# Reshaping a Nanobody Against a Phage Protein, One Trial at a Time

The target was an HK97 gp10 family phage protein from *Limosilactobacillus*; the sequence shown may be one domain of it. The binder was a nanobody, a single antibody domain that makes contact largely through three loops, CDR1 to CDR3.

Target sequence: MSKNFVKLEGITELSNGLKDRTHMSDVKAIVKQNGAELQSKAQDNMDQAYTKGYSTGATKRSTSVRIADRGLTAIVGPHTKYFSYLEYGTRFMDAKPTLGPALTYQALRFVDQLNRLFM

Starting binder sequence: QVQLQESGGGLVQAGGSLRLSCAKSGRTSSIRFMGWFRQAPGKEREFVAAINMNDGYTNYADSVKGRFTILRDKGMNTAYLQMNSLEPEDTAVYYCAALGLAALRFSLRLFWGQGTQVTVSS

This is the structural model for those sequences.
């Protein structure tokens, strides 16, 4: 089974002392910005990968960012039932990955930005 | 814990090529992503390229697209950065980075190499 979303979590082992720091608002800003960038990158990938009428744009338009955990988590993904078949393919259709490559783009950037707060 | 060892840096003339490698060692972390950042004198560290170690999907900074290629050898837990058409503005210390999932948590841990100097002369 496939998931329709990825999570960017601002709390890591490096942030165990975060509640004693003045950087909580900066963490929330980084989470929000990286969630928006991940959403945008996923949508750009969908424009390139979904070149015929498989989705008619519905998957791209359903792709959202939800902020959770009092601003410390961004949850990014589309909401169509068909997304998992597009992302991972089926017996009859080759995979057209979009969200996975977007995470590859964003993951190291996100954690690098968080690490810089604590250095 | 993850140990990263970089190699392949050096001096090259503009228009030339270099290939960086980064080998992961250690036995307690599952590495999800590997990539490179670079830092030129007087500038902030910037993202260069990353690869998903499980599926091979890649992404690049706009400034290196078409010139650099990131590759993996997941059997050796190694990532490579092939750098072609090098320009003087590519001069920097290049740092390998790896992002792993801790075994007992849903958290990501970032590890860094020591850095390798790449110098592009005109």
């Amino acid at each position: 089974m496939s998931k329709n979303f990825v999570k960017l979590e601002g709390i890591t082992e490096l942030s165990n002392g975060l509640k004693d720091r003045t950087h909580m608002s900066d963490v929330k800003a980084i989470v929000k910005q990286n969630g928006a960038e991940l959403q945008s990158k996923a949508q750009d990938n969908m424009d390139q990968a979904y070149t015929k009428g498989y989705s008619t744009g519905a998957t791209k338009r359903s792709t959202s960012v939800r902020i959770a955990d009092r601003g410390l988590t961004a949850i990014v993904g589309p909401h169509t039932k068909y997304f998992s078949y597009l992302e991972y393919g089926t017996r009859f259709m080759d995979a057209k990955p979009t969200l996975g490559p977007a995470l590859t783009y964003q993951a190291l950037r996100f954690v690098d930005q968080l690490n810089r707060l604590f250095m | 814990q993850v140990q990263l060892q970089e190699s392949g840096g050096g001096l090259v003339q503009a228009g030339g090529s270099l290939r960086l490698s980064c080998a992961k060692s250690g036995r307690t972390s599952s590495i999800r992503f590997m990539g490179w950042f670079r830092q030129a004198p007087g500038k902030e560290r910037e993202f260069v390229a990353a690869i998903n170690m499980n599926d091979g999907y890649t992404n690049y900074a706009d400034s290196v697209k078409g010139r650099f290629t990131i590759l993996r050898d997941k059997g050796m837990n190694t990532a490579y950065l092939q750098m072609n058409s090098l320009e003087p503005e590519d001069t920097a210390v290049y740092y390998c980075a790896a992002l792993g999932l801790a075994a007992l948590r849903f958290s990501l841990r970032l590890f860094w190499g020591q850095g390798t100097q790449v110098t592009v002369s005109s």

None of these binders was made or tested: the structures and the binding effects alike were computed. Residues are numbered sequentially along each chain shown, not by an antibody scheme.

The starting nanobody was modelled against a largely helical stretch of the target. F33 (CDR1) lay over the target's L103, T104, A107 and L108, and L99 (CDR3) covered A107, L108 and V111. Y57 (CDR2) sat against P97 and P101. Nearby, N59 hydrogen-bonded to the backbone of P101 and packed on Y105. L108 and L110 (CDR3) reached V111, with L110 also meeting D112. Among the framework residues, R45 formed a salt bridge with D112, although target R116 placed a like charge close by.

Each trial below was compared with the parent sequence, meaning the best design up to that point.

## Trial 1: N52->H and Y57->T

Both substitutions fell in CDR2. N52 made only slight contact with target T104, while Y57 packed on P97 and P101.

The pair was predicted to render the binder less potent at binding the target, so the parent sequence stayed in place. The variant could not be placed with confidence, leaving no new contacts to read. Threonine is smaller than tyrosine and has no ring, which may have cost cover over the prolines.

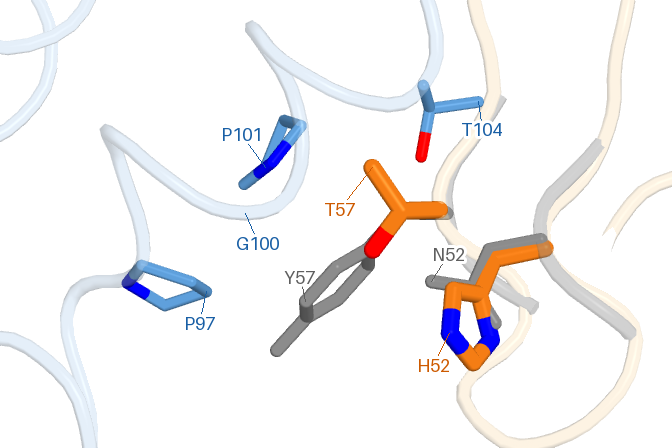
Y57->T and N52->H near target residues P97, G100, P101 and T104, with old side chains in gray, new ones in orange and the target in blue, laid onto the earlier design's pose. Throughout, dashed lines are the polar contacts of just the one model drawn; only those that persist from model to model count as bonds in the text.

## Trial 2: G35->S and I51->V

Let's talk about G35->S, in CDR1, paired with I51->V, in CDR2. The old residues made only light contact, G35 with target L108 and I51 with T104.

The pair was predicted to hurt binding to the target, and the parent sequence was kept. Again the model gave no reliable placement. Both changes were small, and the contacts do not explain the drop.

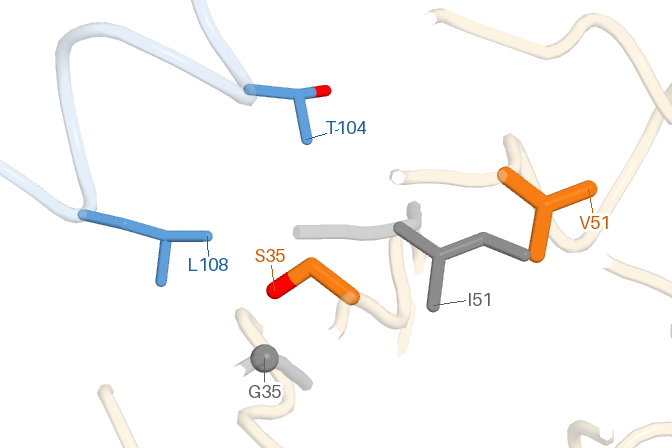
G35->S and I51->V beside target residues T104 and L108.

## Trial 3: F33->L and Y57->L

Here two aromatic residues became leucine. F33 covered target residues L103, T104, A107 and L108; Y57 rested on P97 and P101.

With both substitutions applied, predicted binding went down, and the parent sequence was retained. No trustworthy pose emerged. Leucine is greasy but lacks an aromatic ring, so the loss may reflect a need for flat, broad side chains at one or both positions.

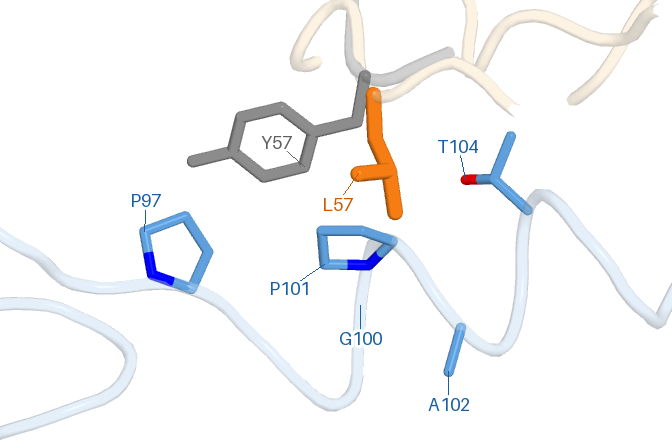
Y57->L near target residues P97, G100, P101, A102 and T104, laid onto the earlier design's pose.

## Trial 4: L108->N and L110->W

Both substitutions were in CDR3. L108 packed on target V111, and L110 packed on V111 and D112.

Together they were predicted to render the binder far more potent at binding the target, and the variant became the new parent sequence. W110 now packed on L108, V111 and D112 of the target, while N108 had no steady contact. The pose shifted: R45 gained a hydrogen bond to N115, and N59 exchanged its bond to the P101 backbone for one to target R109, also packing on T104. Tryptophan's larger surface probably helped, though the two changes were never separated.

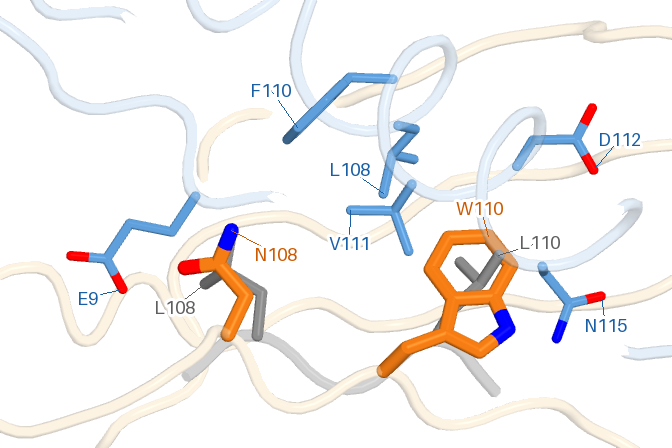
L110->W and L108->N near target residues E9, L108, F110, V111, D112 and N115.

## Trial 5: S107->L and W110->M

Let's talk about S107->L with W110->M, again in CDR3. S107 only grazed target T12, whereas W110 packed on L108, V111 and D112.

The pair was predicted to hurt binding to the target, and the parent sequence held. M110 kept the same three neighbors and L107 still only grazed T12, but the pose moved. R45 lost its bond to N115, and N59 lost both its packing on T104 and its bond to target R109. Methionine has no aromatic ring, which may be part of the reason.

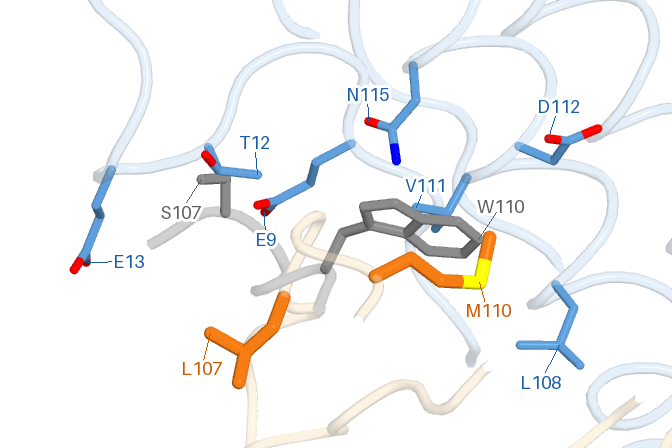
W110->M and S107->L near target residues E9, T12, E13, L108, V111, D112 and N115.

## Trial 6: A50->W and N59->Q

In CDR2, A50 packed on target L108. N59 packed on T104 and Y105 and hydrogen-bonded to R109.

With both applied, predicted binding went down by a large margin, and the parent sequence was unchanged. The model offered no dependable pose. Tryptophan is far bulkier than alanine, so crowding is a plausible cause, but the effect of N59->Q cannot be separated from it.

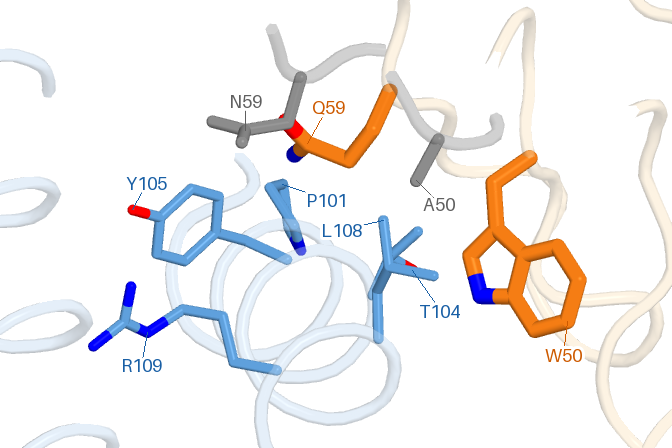
N59->Q and A50->W near target residues P101, T104, Y105, L108 and R109.

## Trial 7: F33->Y and F106->G

F33 (CDR1) still covered target residues L103, T104, A107 and L108. F106 (CDR3) packed on E13.

The pair was predicted to render the binder less potent at binding the target, so it was not carried forward. Y33 kept L103, T104 and A107 but lost L108; G106 had only faint contact with E9 and G10. N59 also lost its contacts with T104 and target R109. Tyrosine's added hydroxyl may have suited this mostly nonpolar patch poorly.

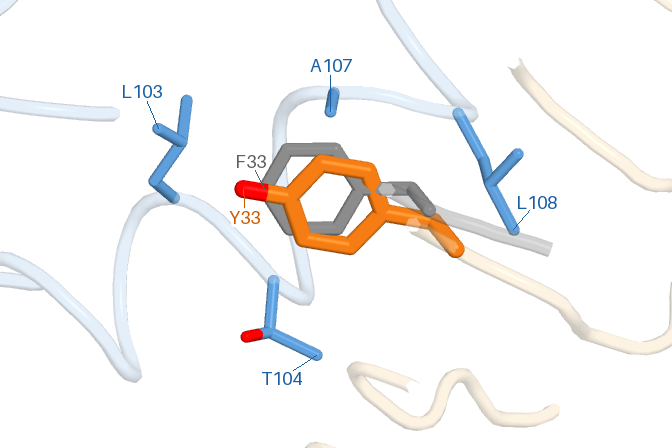
F33->Y against target residues L103, T104, A107 and L108.

## Trial 8: L104->K and F106->G

Let's talk about L104->K with F106->G, both in CDR3. L104 had no steady target contact, and F106 packed on E13.

The pair was predicted to help binding to the target, and by a large margin; it became the new parent sequence. K104 still made no steady contact, but the backbone of G106 now hydrogen-bonded to T12. After a shift in pose, binder R109 packed on G10, and W110 reached G10 and F118. Losing the bulky side chain at 106 may have let the loop sit closer. Trial 7 had the same glycine and fared worse, so the partner substitution evidently mattered.

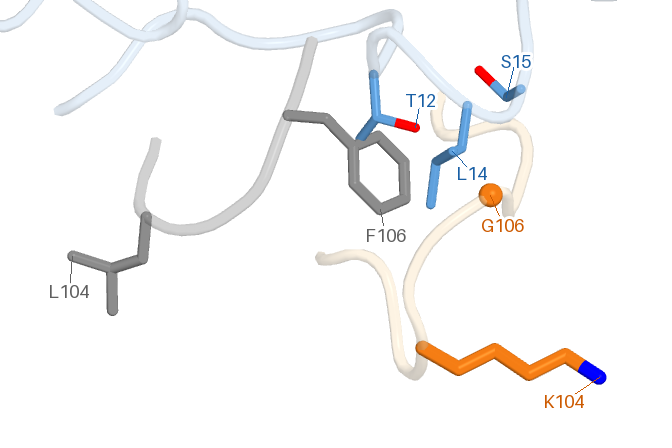
F106->G and L104->K near target residues T12, L14 and S15, with the old binder laid onto the new pose.

## Trial 9: N59->F and G106->R

N59 packed on target Y105 and hydrogen-bonded to R109. G106 offered its backbone bond to T12.

With both applied, predicted binding went down sharply, and the parent sequence stayed. F59 only brushed D112. R106 packed on K3, hydrogen-bonded to the backbone of S2 and made a backbone-to-backbone bond with K7. R45 lost its backbone bond to R116, and binder R109 lost its packing on E9. Placing arginine among lysines, like charge near like, was probably unfavorable.

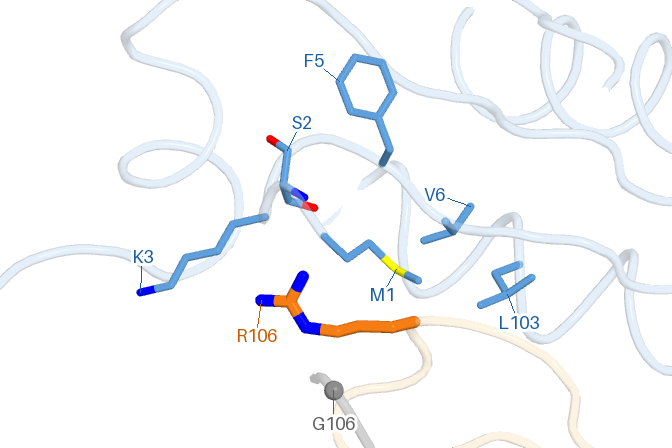
G106->R near target residues M1, S2, K3, F5, V6 and L103, with the old binder laid onto the new pose.

## Trial 10: G106->F and W110->L

G106 held T12 through its backbone, and W110 packed on target residues G10, V111, L114, N115 and F118.

The pair was predicted to render the binder far less potent at binding the target, and the parent sequence was kept. F106 packed on L8, L103, A107, F110 and V111, but L110 retained only V111 and D112. R45 lost its bond to N115, and N59 its bond to target R109. The new greasy contacts apparently did not repay what the shifted pose gave up.

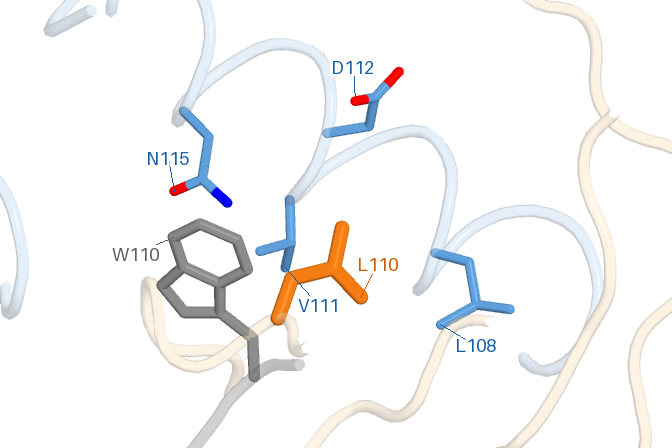
W110->L near target residues L108, V111, D112 and N115, with the old binder laid onto the new pose.

## Trial 11: I51->A and Y57->F

Let's talk about I51->A with Y57->F, in CDR2. I51 had no steady target contact; Y57 packed on P97 and P101.

The pair was predicted to leave binding to the target about the same, and the parent sequence was retained. F57 packed on P97, G100, P101 and T104, while A51 remained without steady contact. Phenylalanine keeps the aromatic ring and loses only the hydroxyl, which suggests that the ring matters more here.

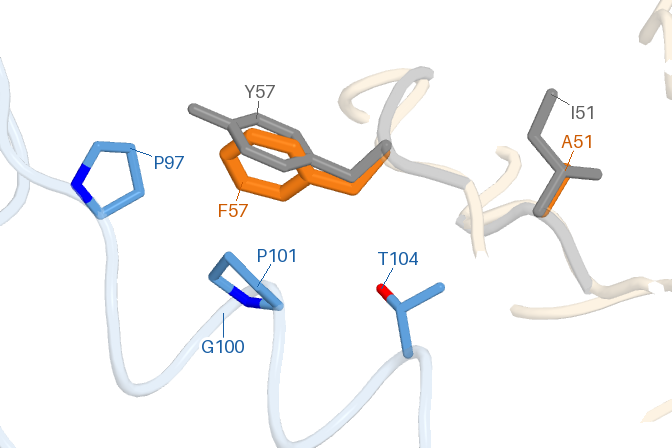
Y57->F and I51->A near target residues P97, G100, P101 and T104.

## Trial 12: L99->F and N108->G

In CDR3, L99 packed on target A107 and V111, and N108 lightly touched G10.

With both applied, predicted binding went down by a large margin, and the parent sequence stood. F99 packed on V111 alone, and G108 barely met L14. N59 lost its bond to target R109, and both binder R109 and W110 lost G10. Phenylalanine's extra bulk may have fitted poorly, though the glycine could share the blame.

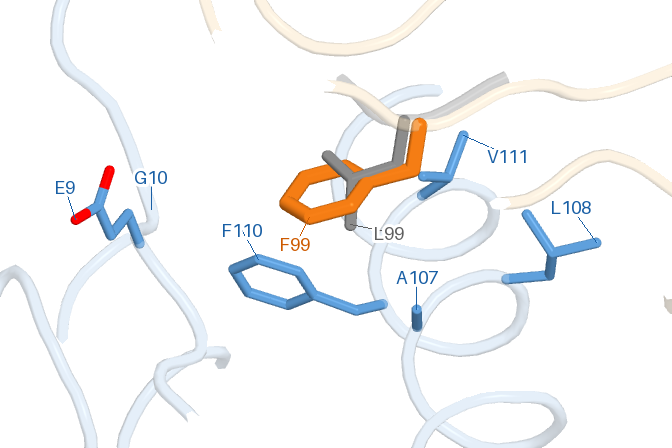
L99->F near target residues E9, G10, A107, L108, F110 and V111.

## Trial 13: G106->K and W110->L

G106 again supplied its backbone bond to T12, and W110 its broad packing on G10, V111, L114, N115 and F118.

The pair was predicted to render the binder far less potent at binding the target, so the parent sequence remained. K106 found no steady contact, and L110 kept only V111 and D112. R45 lost its bonds to N115 and R116. Leucine's smaller surface probably accounts for part of the loss.

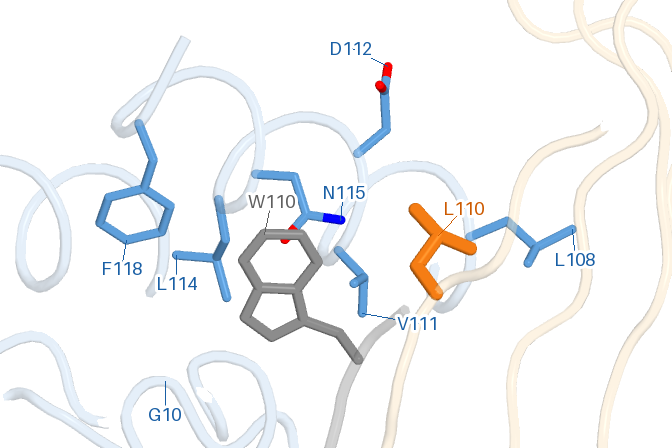
W110->L near target residues G10, L108, V111, D112, L114, N115 and F118.

## Trial 14: L99->F and G106->F

Let's talk about L99->F with G106->F. L99 packed on target A107 and V111, and G106 bonded to T12 through its backbone.

The pair was predicted to hurt binding to the target badly, and it was set aside. F99 packed on A107, L108 and V111, and F106 on I11, N115 and F118. But the pose shifted, and the salt bridge between E44 and target R116 disappeared, as did F33's packing on L108. Losing that charge pairing may have outweighed the added greasy contact.

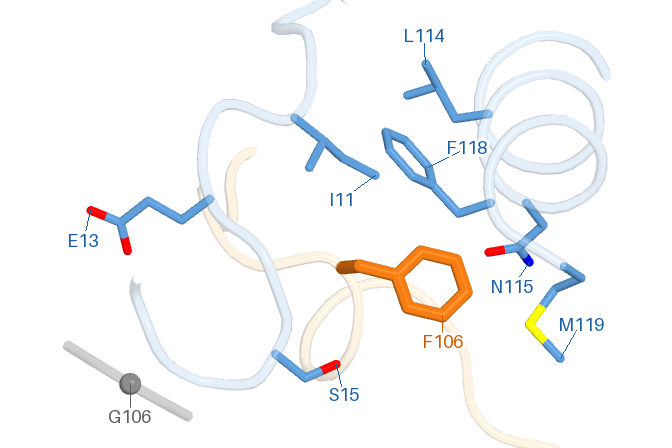
G106->F near target residues I11, E13, S15, L114, N115, F118 and M119, with the old binder laid onto the new pose.

## Trial 15: G35->V and A98->K

G35 (CDR1) lightly touched target L108, and A98 (CDR3) lightly touched L108 and V111.

With both applied, predicted binding went down by a large margin, and the parent sequence was kept. No confident placement was found. A charged lysine facing nonpolar L108 and V111 was probably unwelcome, though G35->V may have contributed.

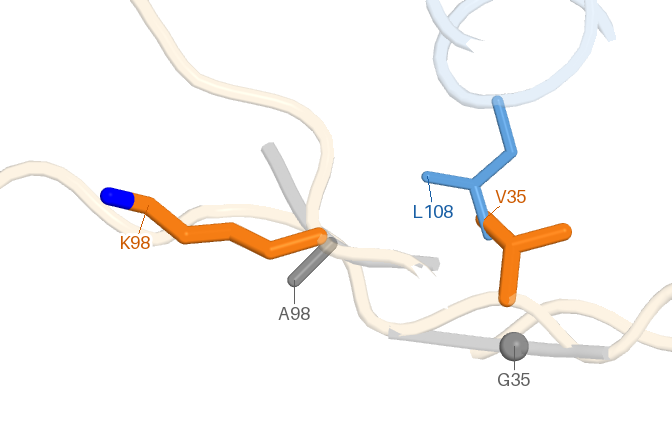
G35->V and A98->K near target residue L108, laid onto the earlier design's pose.

## The final design

The best design was the variant from trial 8. It carried L104->K, F106->G, L108->N and L110->W, and was predicted to bind far better than the starting nanobody.

Final binder sequence: QVQLQESGGGLVQAGGSLRLSCAKSGRTSSIRFMGWFRQAPGKEREFVAAINMNDGYTNYADSVKGRFTILRDKGMNTAYLQMNSLEPEDTAVYYCAALGLAAKRGSNRWFWGQGTQVTVSS

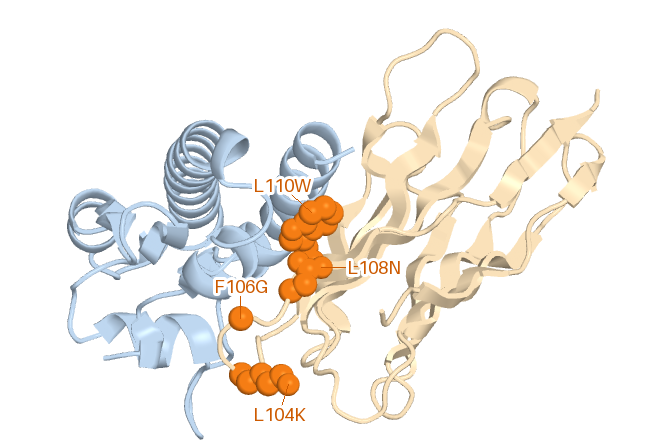
The whole final complex, with the target in pale blue, the binder in pale orange and the side chains that differ from the start as orange spheres.

## What this target wants from a binder

The predictions favored a nonpolar, partly aromatic core over the target's L103, A107, L108 and V111. F33 and L99 served there, and neither leucine nor tyrosine at 33, nor phenylalanine at 99, came out ahead. Position 57 wanted an aromatic ring against P97 and P101: phenylalanine held level, while variants with threonine or leucine fell.

Position 110 favored tryptophan, whose wide surface reached from G10 to F118; variants with methionine or leucine lost ground. Position 106 favored glycine, with its backbone bonded to T12, and variants with arginine, lysine or phenylalanine there all fell far. At 59, asparagine outdid glutamine and phenylalanine. Nearly all these substitutions came in pairs, so each lesson is a tendency, not an isolated effect.

Charge also seemed to count. In the final model, R45 and binder R109 paired with the target's acidic D112 and E9, and E44 with basic R116. None of the three was itself substituted, so their importance is inferred.

What the predictions advise against is bulk at 50 or 106, positive charge at 98 or near the target's lysines, and changes at G35, where both serine and valine variants lost. They also caution against counting contacts alone: phenylalanine at 106 gained plenty, yet those variants were predicted to bind far worse.